Interviewer: The target is an archaeal HicA family toxin from a type II toxin-antitoxin system.

Target sequence: MMKLPVISGKEMAKFLAGLGFMQIGQRGSHVIFLKEIAGRRCKPVVPLHSELAPGTLLSIIKQAGMTRKEFMELYYKR

Starting nanobody, numbered sequentially along the chain: EVQLVESGGGLVQPGGSLTLSCAASGSNFIFYDMAWYRQAPGKKRELVAEIVPFGNAVYMDSVKGRFTISRDNAKNSVYLQMNSLRAEDTAVYYCAAIRTYGLGTKTYHWGQGTLVTVSS

Backbone model:
Amino acid sequence: MMKLPVISGKEMAKFLAGLGFMQIGQRGSHVIFLKEIAGRRCKPVVPLHSELAPGTLLSIIKQAGMTRKEFMELYYKR
Amino acid sequence: EVQLVESGGGLVQPGGSLTLSCAASGSNFIFYDMAWYRQAPGKKRELVAEIVPFGNAVYMDSVKGRFTISRDNAKNSVYLQMNSLRAEDTAVYYCAAIRTYGLGTKTYHWGQGTLVTVSS
């Protein structure tokens, strides 16, 4: 049973880019991504903190159109 | 570089079923969006179904409810289950692997295609 990883905003941004999310902007310390999935526009916003709080990571995952389980499968299979 | 090999095409009667398979070789399969396209003679290639690494799929309107795309990331494979086939589904079916880079540029990798003929 895998735990939600402790990762930085930069690591999460790199992960999303690898999944085909396009960086469309940055606002201060927050990077904005976009990917169209099933006709919907998913726009996760990633704070570039040195460590993402678990709630923040879960919010990014949801904004990216993933469940926690899907994220975990992709992250640990990378 | 990814290489794609389709299989499973053939001749089938209207109302029949067929399963197409696409085997991918190379690295990073789990990061590709995968798709099936088709091209009938004299027509342009059209998207049939697309599936992202985390399982969400989209379908063209005419195949919704009849076709199902799926992927097996452990086997580096993509499938298209085609049910209730009609004559208008006759086409060469192509597997595609799609990667989007940081400025939104998409790179497509194509298989050679597998022919599906729906005829009495």

Designer: None of these binders has been made or tested, so all structures and binding effects are predictions.

Interviewer: The first mutant carries P53L, in the binder's CDR2. What does the proline touch, and what happens?

Designer: The starting design has no reliable placement on the target, so Pro53 has no contacts to assign. The predicted effect is negative. The mutant cannot be placed reliably either, which leaves the decline unexplained, and Pro53 stays.

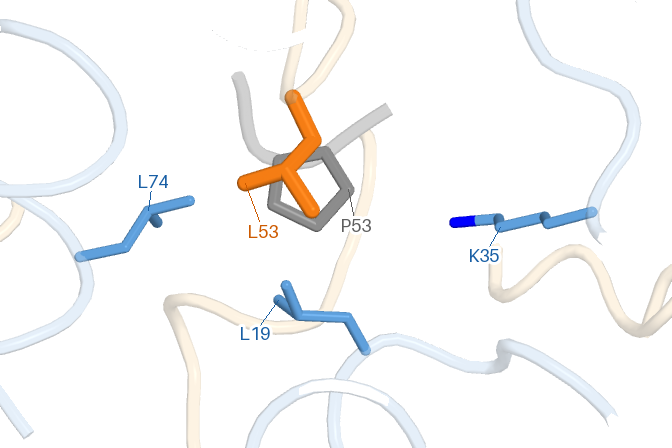
P53L, with the old side chain gray, the new one orange and target residues Leu19, Lys35 and Leu74 blue. The close-ups each come from a single predicted structure, whose polar contacts are dashed; the discussion ignores those that don't recur across predictions.

Interviewer: What about F31T, which puts a small polar side chain in CDR1?

Designer: The partners of Phe31 are likewise unknown. Computed binding goes down, and the binding mode remains too uncertain to show why. The starting design is still the running best.

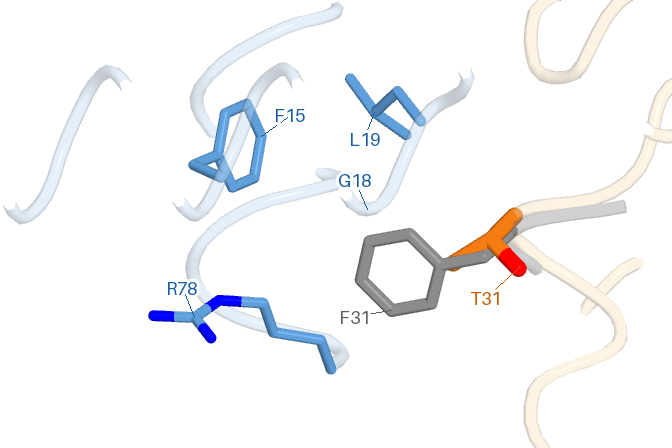
F31T, shown with target residues Phe15, Gly18, Leu19 and Arg78.

Interviewer: How does D33Y in CDR1 fare together with G102W in CDR3?

Designer: Aromatic rings replace an acid and a glycine, neither with dependable contacts. The pair is predicted to be deleterious. With no trustworthy complex and two simultaneous changes, the blame cannot be assigned, and neither is kept.

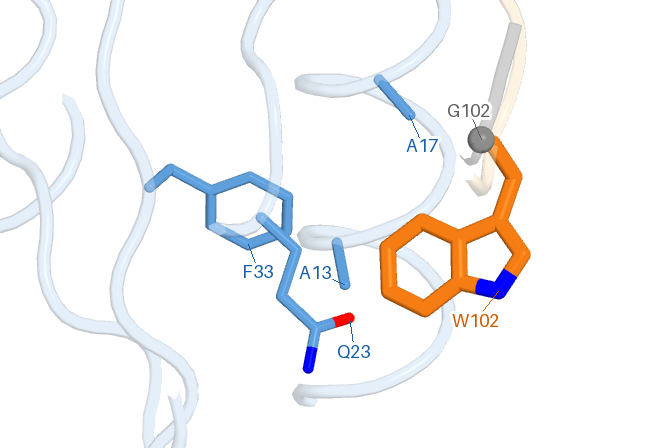
G102W, with the old binder laid onto the new pose and target residues Ala13, Ala17, Gln23 and Phe33 drawn.

Interviewer: And F31Y in CDR1 with L103S in CDR3?

Designer: Phe31 gains a hydroxyl and Leu103 becomes small and polar, again with no known contacts beforehand. Predicted binding is stronger, and this mutant becomes the running best. The binder now has a credible position, with Tyr31 against target Gly18 and Ser103 just grazing target Met22. Either replacement, or both, could be responsible.

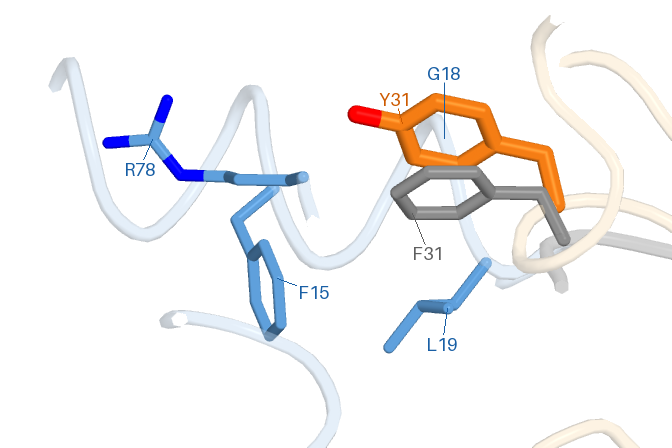
F31Y, shown with target residues Phe15, Gly18, Leu19 and Arg78.

Interviewer: On that background, what does D33L do in CDR1?

Designer: Binder Asp33 forms a salt bridge with Lys35, on a target strand. Computed binding goes down sharply, and the complex is no longer well defined. Leucine is roughly similar in shape but uncharged, so the likely cause is that the lysine loses its negative partner. Asp33 is retained.

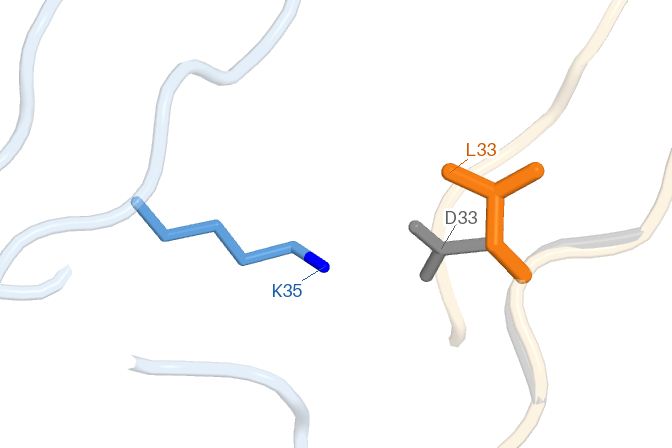
D33L, with the mutant laid onto the earlier design's pose beside target Lys35.

Interviewer: What happens with Y31M in CDR1 plus F54Y in CDR2?

Designer: Tyr31 rests on target Gly18, while binder Phe54 sits among target Phe21, Ile37, Met66, Glu70 and Leu74. The combination is predicted to be very harmful and is dropped. No reliable arrangement remains. A tyrosine hydroxyl may be costly to bury in that mostly hydrophobic patch, but its effect cannot be separated from the methionine's.

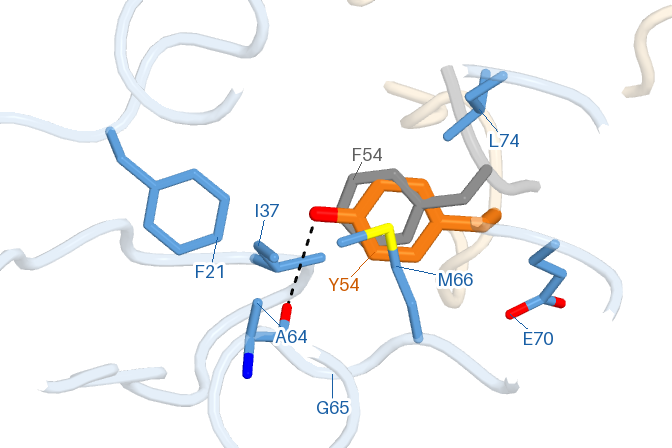
F54Y, shown with target residues including Phe21, Ile37, Met66, Glu70 and Leu74.

Interviewer: A57L enlarges a side chain in CDR2. How does that turn out?

Designer: Ala57 only brushes Ala38, in a target loop. The predicted effect is strongly negative, and the binder's placement becomes uncertain. Leucine might crowd its own loop, though such a faint original contact does not explain the size of the loss. Ala57 stays.

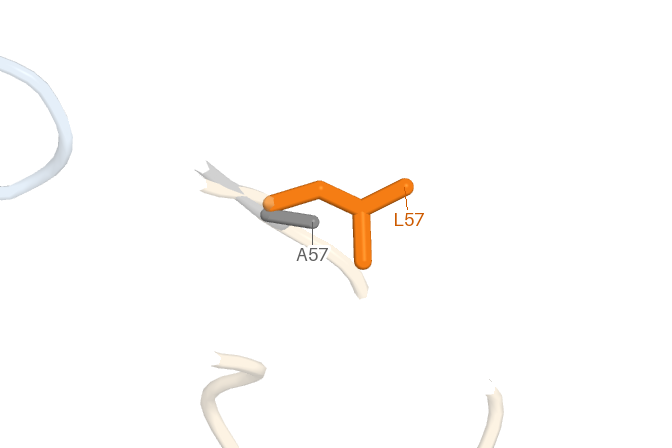
A57L, with no target residue close enough to be drawn.

Interviewer: What does Y31N do on its own in CDR1?

Designer: It removes the ring that lies against Gly18, in a target helix. This replacement is predicted to be beneficial and joins the running best. Asn31 makes a hydrogen bond to the backbone of that glycine, which has no side chain to shield its main chain. The amide probably has suitable reach and geometry for this bond. Being small and polar seems insufficient, since threonine fares worse than phenylalanine in the starting background.

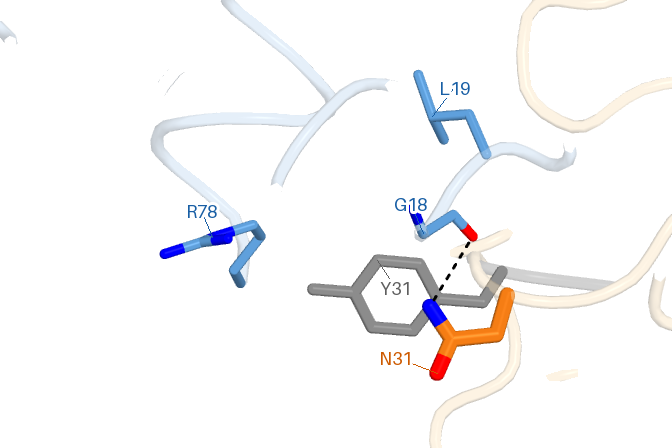
Y31N, shown with target residues Gly18, Leu19 and Arg78.

Interviewer: How about T100Q and G104Y together, both in CDR3?

Designer: Thr100 lies against Gly20 in a target loop, and binder Gly104 makes glancing contact with target Met22. Predicted binding is much weaker, so both original residues stay. The mutant has no dependable contacts to inspect. Added bulk could keep CDR3 from settling on the target, but this pair does not reveal which replacement matters more.

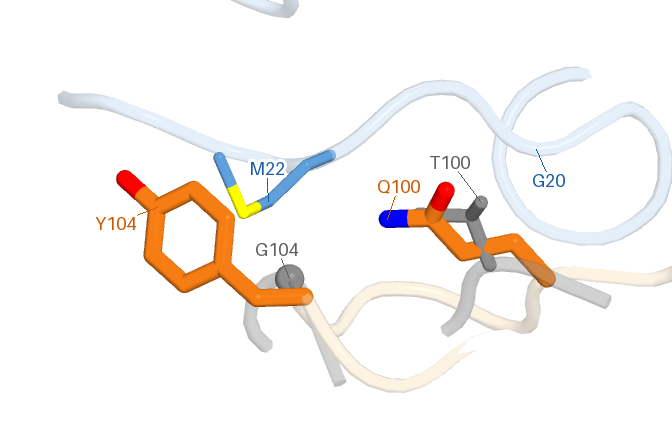
T100Q and G104Y, shown with target residues Gly20 and Met22.

Interviewer: S103G removes a side chain from the same loop. What follows?

Designer: Ser103 is only lightly in contact with target Met22. The replacement is predicted to be highly deleterious, and the binding mode becomes unclear. That light contact hardly accounts for it. One possibility is that a run of three glycines, from 102 to 104, leaves the loop too flexible to hold its shape. Ser103 is kept.

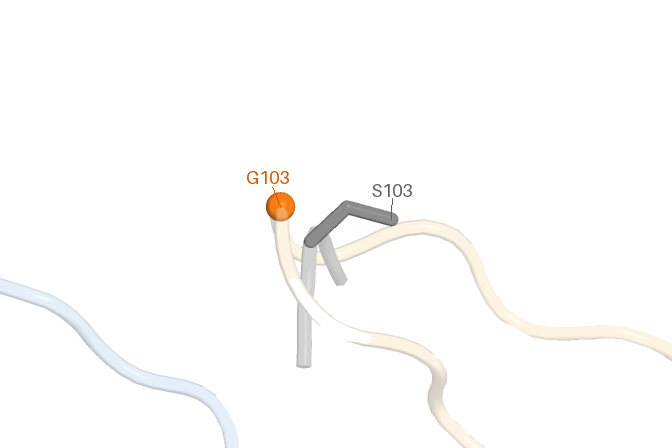
S103G, with no target residue near enough to be shown.

Interviewer: Back in CDR2, what is the result of N56R?

Designer: Asn56 leans on Ile37, in a target strand. Computed binding goes up, making this the running best. Arg56 keeps the Ile37 contact and adds a hydrogen bond to the backbone of target Gly65 and a salt bridge with target Glu70. Arginine plausibly suits the spot because its long stem can lie on a hydrophobic residue while its charged tip reaches polar partners. Binder Phe54 loses its contact with target Phe21, apparently an affordable cost.

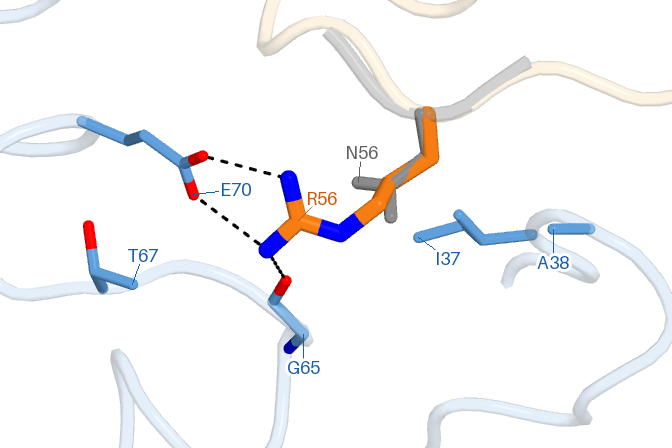
N56R, shown with target residues Ile37, Ala38, Gly65, Thr67 and Glu70.

Interviewer: What does the single replacement G104I do in CDR3?

Designer: Gly104 just skims Met22, on a target strand. The predicted effect is negative and large, so the glycine remains. Ile104 does press against Met22, but other contacts disappear: binder Val52 leaves target Lys35, binder Thr100 leaves target Gly20, and the main-chain hydrogen bond between binder Gly102 and target Gln23 breaks. Making room for isoleucine probably shifts the binder, costing more than the local packing returns.

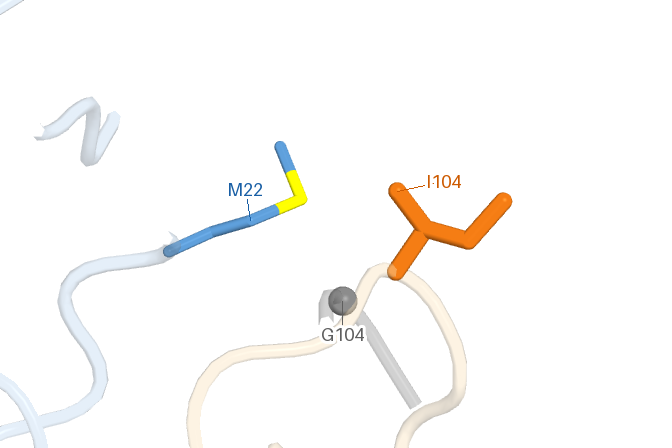
G104I, shown with target Met22.

Interviewer: And G102R combined with G104S, also in CDR3?

Designer: Gly102 provides that backbone bond to target Gln23, and Gly104 has its faint contact with target Met22. The pair is predicted to be harmful and is not carried forward. Ser104 sits more closely on Met22, while Arg102 merely grazes it and lacks the bond to Gln23. Binder Thr100 again loses target Gly20. The loop may need a backbone shape that glycine adopts easily, although neither replacement is isolated here.

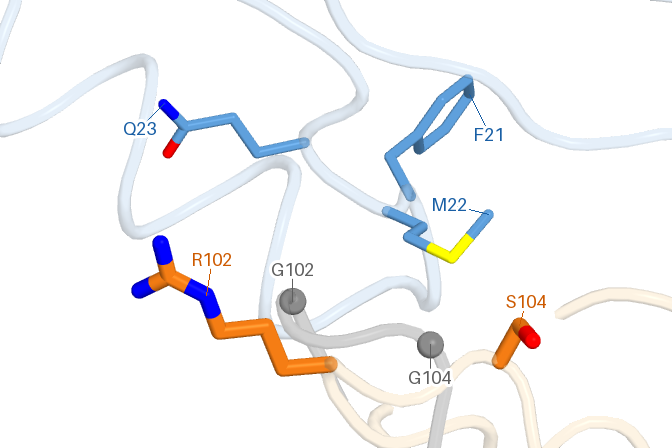
G102R and G104S, shown with target residues Phe21, Met22 and Gln23.

Interviewer: How does P53V in CDR2 compare with the running best?

Designer: Pro53 nestles against Leu19 and Leu74, both in target helices. Predicted binding is far weaker, and the proline stays. Val53 touches the same leucines, but binder Asn31 loses its hydrogen bond to target Gly18. Since leucine at 53 is also unfavorable in the starting design, hydrophobicity alone seems inadequate. Proline's ring restricts the backbone, which may help position CDR2 and the neighboring CDR1.

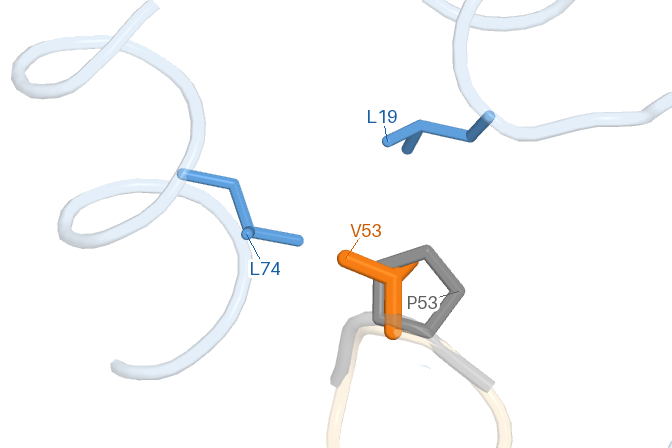
P53V, shown with target residues Leu19 and Leu74.

Interviewer: What about putting a proline into CDR3, with G104P?

Designer: The glycine again starts with only a marginal contact to target Met22. Computed binding goes down, leaving the running best unchanged. Pro104 rests on Met22, but binder Thr100 separates from target Gly20, and binder Gly102 loses its bond to target Gln23. Isoleucine causes these losses too, which suggests that this position needs glycine's small size or backbone freedom.

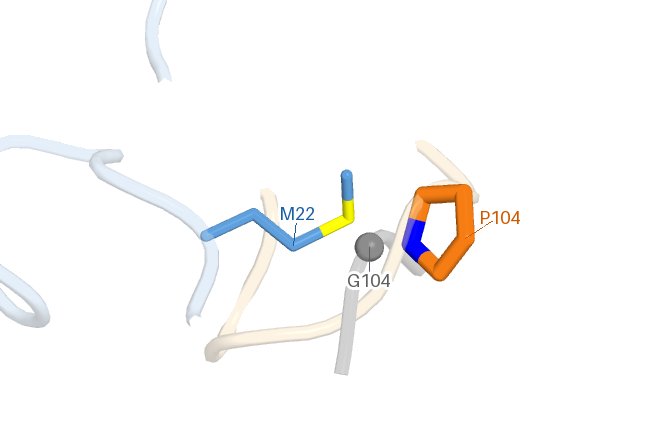
G104P, shown with target Met22.

Interviewer: What happens when P53F and F54L are combined in CDR2?

Designer: Pro53 touches target Leu19 and Leu74, and Phe54 touches target Ile37, Met66, Glu70 and Leu74. The mutant is predicted to be strongly deleterious and is set aside. It cannot be placed with confidence. Both positions remain hydrophobic, so shape or backbone constraint probably matters, though each replacement's share is unknown.

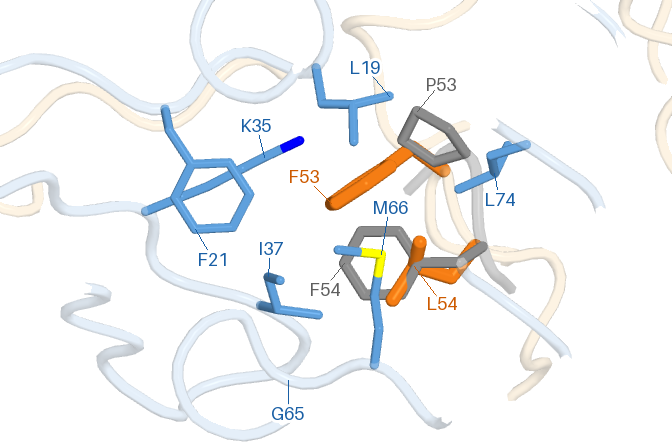
P53F and F54L, shown with target residues including Leu19, Phe21, Ile37, Met66 and Leu74.

Interviewer: Which design is best overall?

Designer: It is the one carrying F31N, N56R and L103S relative to the start, with position 31 reached by way of tyrosine. Its predicted binding is far stronger than the starting design's, and its interface is modelled with confidence.

Final sequence: EVQLVESGGGLVQPGGSLTLSCAASGSNFINYDMAWYRQAPGKKRELVAEIVPFGRAVYMDSVKGRFTISRDNAKNSVYLQMNSLRAEDTAVYYCAAIRTYGSGTKTYHWGQGTLVTVSS

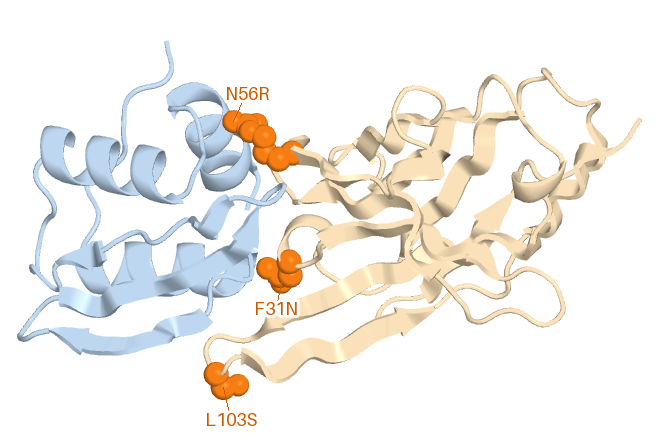
The whole final complex, with the target pale blue, the binder pale orange and side chains that differ from the start as orange spheres.

Interviewer: So what does this target want from a binder?

Designer: The predictions favor a closely fitted hydrophobic center. Binder Pro53 covers target Leu19 and Leu74, and binder Phe54 meets target Ile37, Met66 and Leu74. Binder Ile30 and Val52 add packing, though no mutant varies them.

Around that center, they favor matched polar partners: an acid at binder position 33 for target Lys35, asparagine at 31 for the backbone of target Gly18, and arginine at 56 for target Glu70 and the Gly65 backbone. In CDR3 they favor Thr100 against target Gly20, Gly102 bonded to the backbone of target Gln23, serine over glycine at 103, and glycine at 104.

They disfavor removing the charge at 33, exchanging Pro53 or the Pro53 and Phe54 pair for other hydrophobic residues, and adding bulk at 57 or 104. In particular, closer packing on target Met22 from position 104 repeatedly comes with lost contacts elsewhere and weaker predicted binding.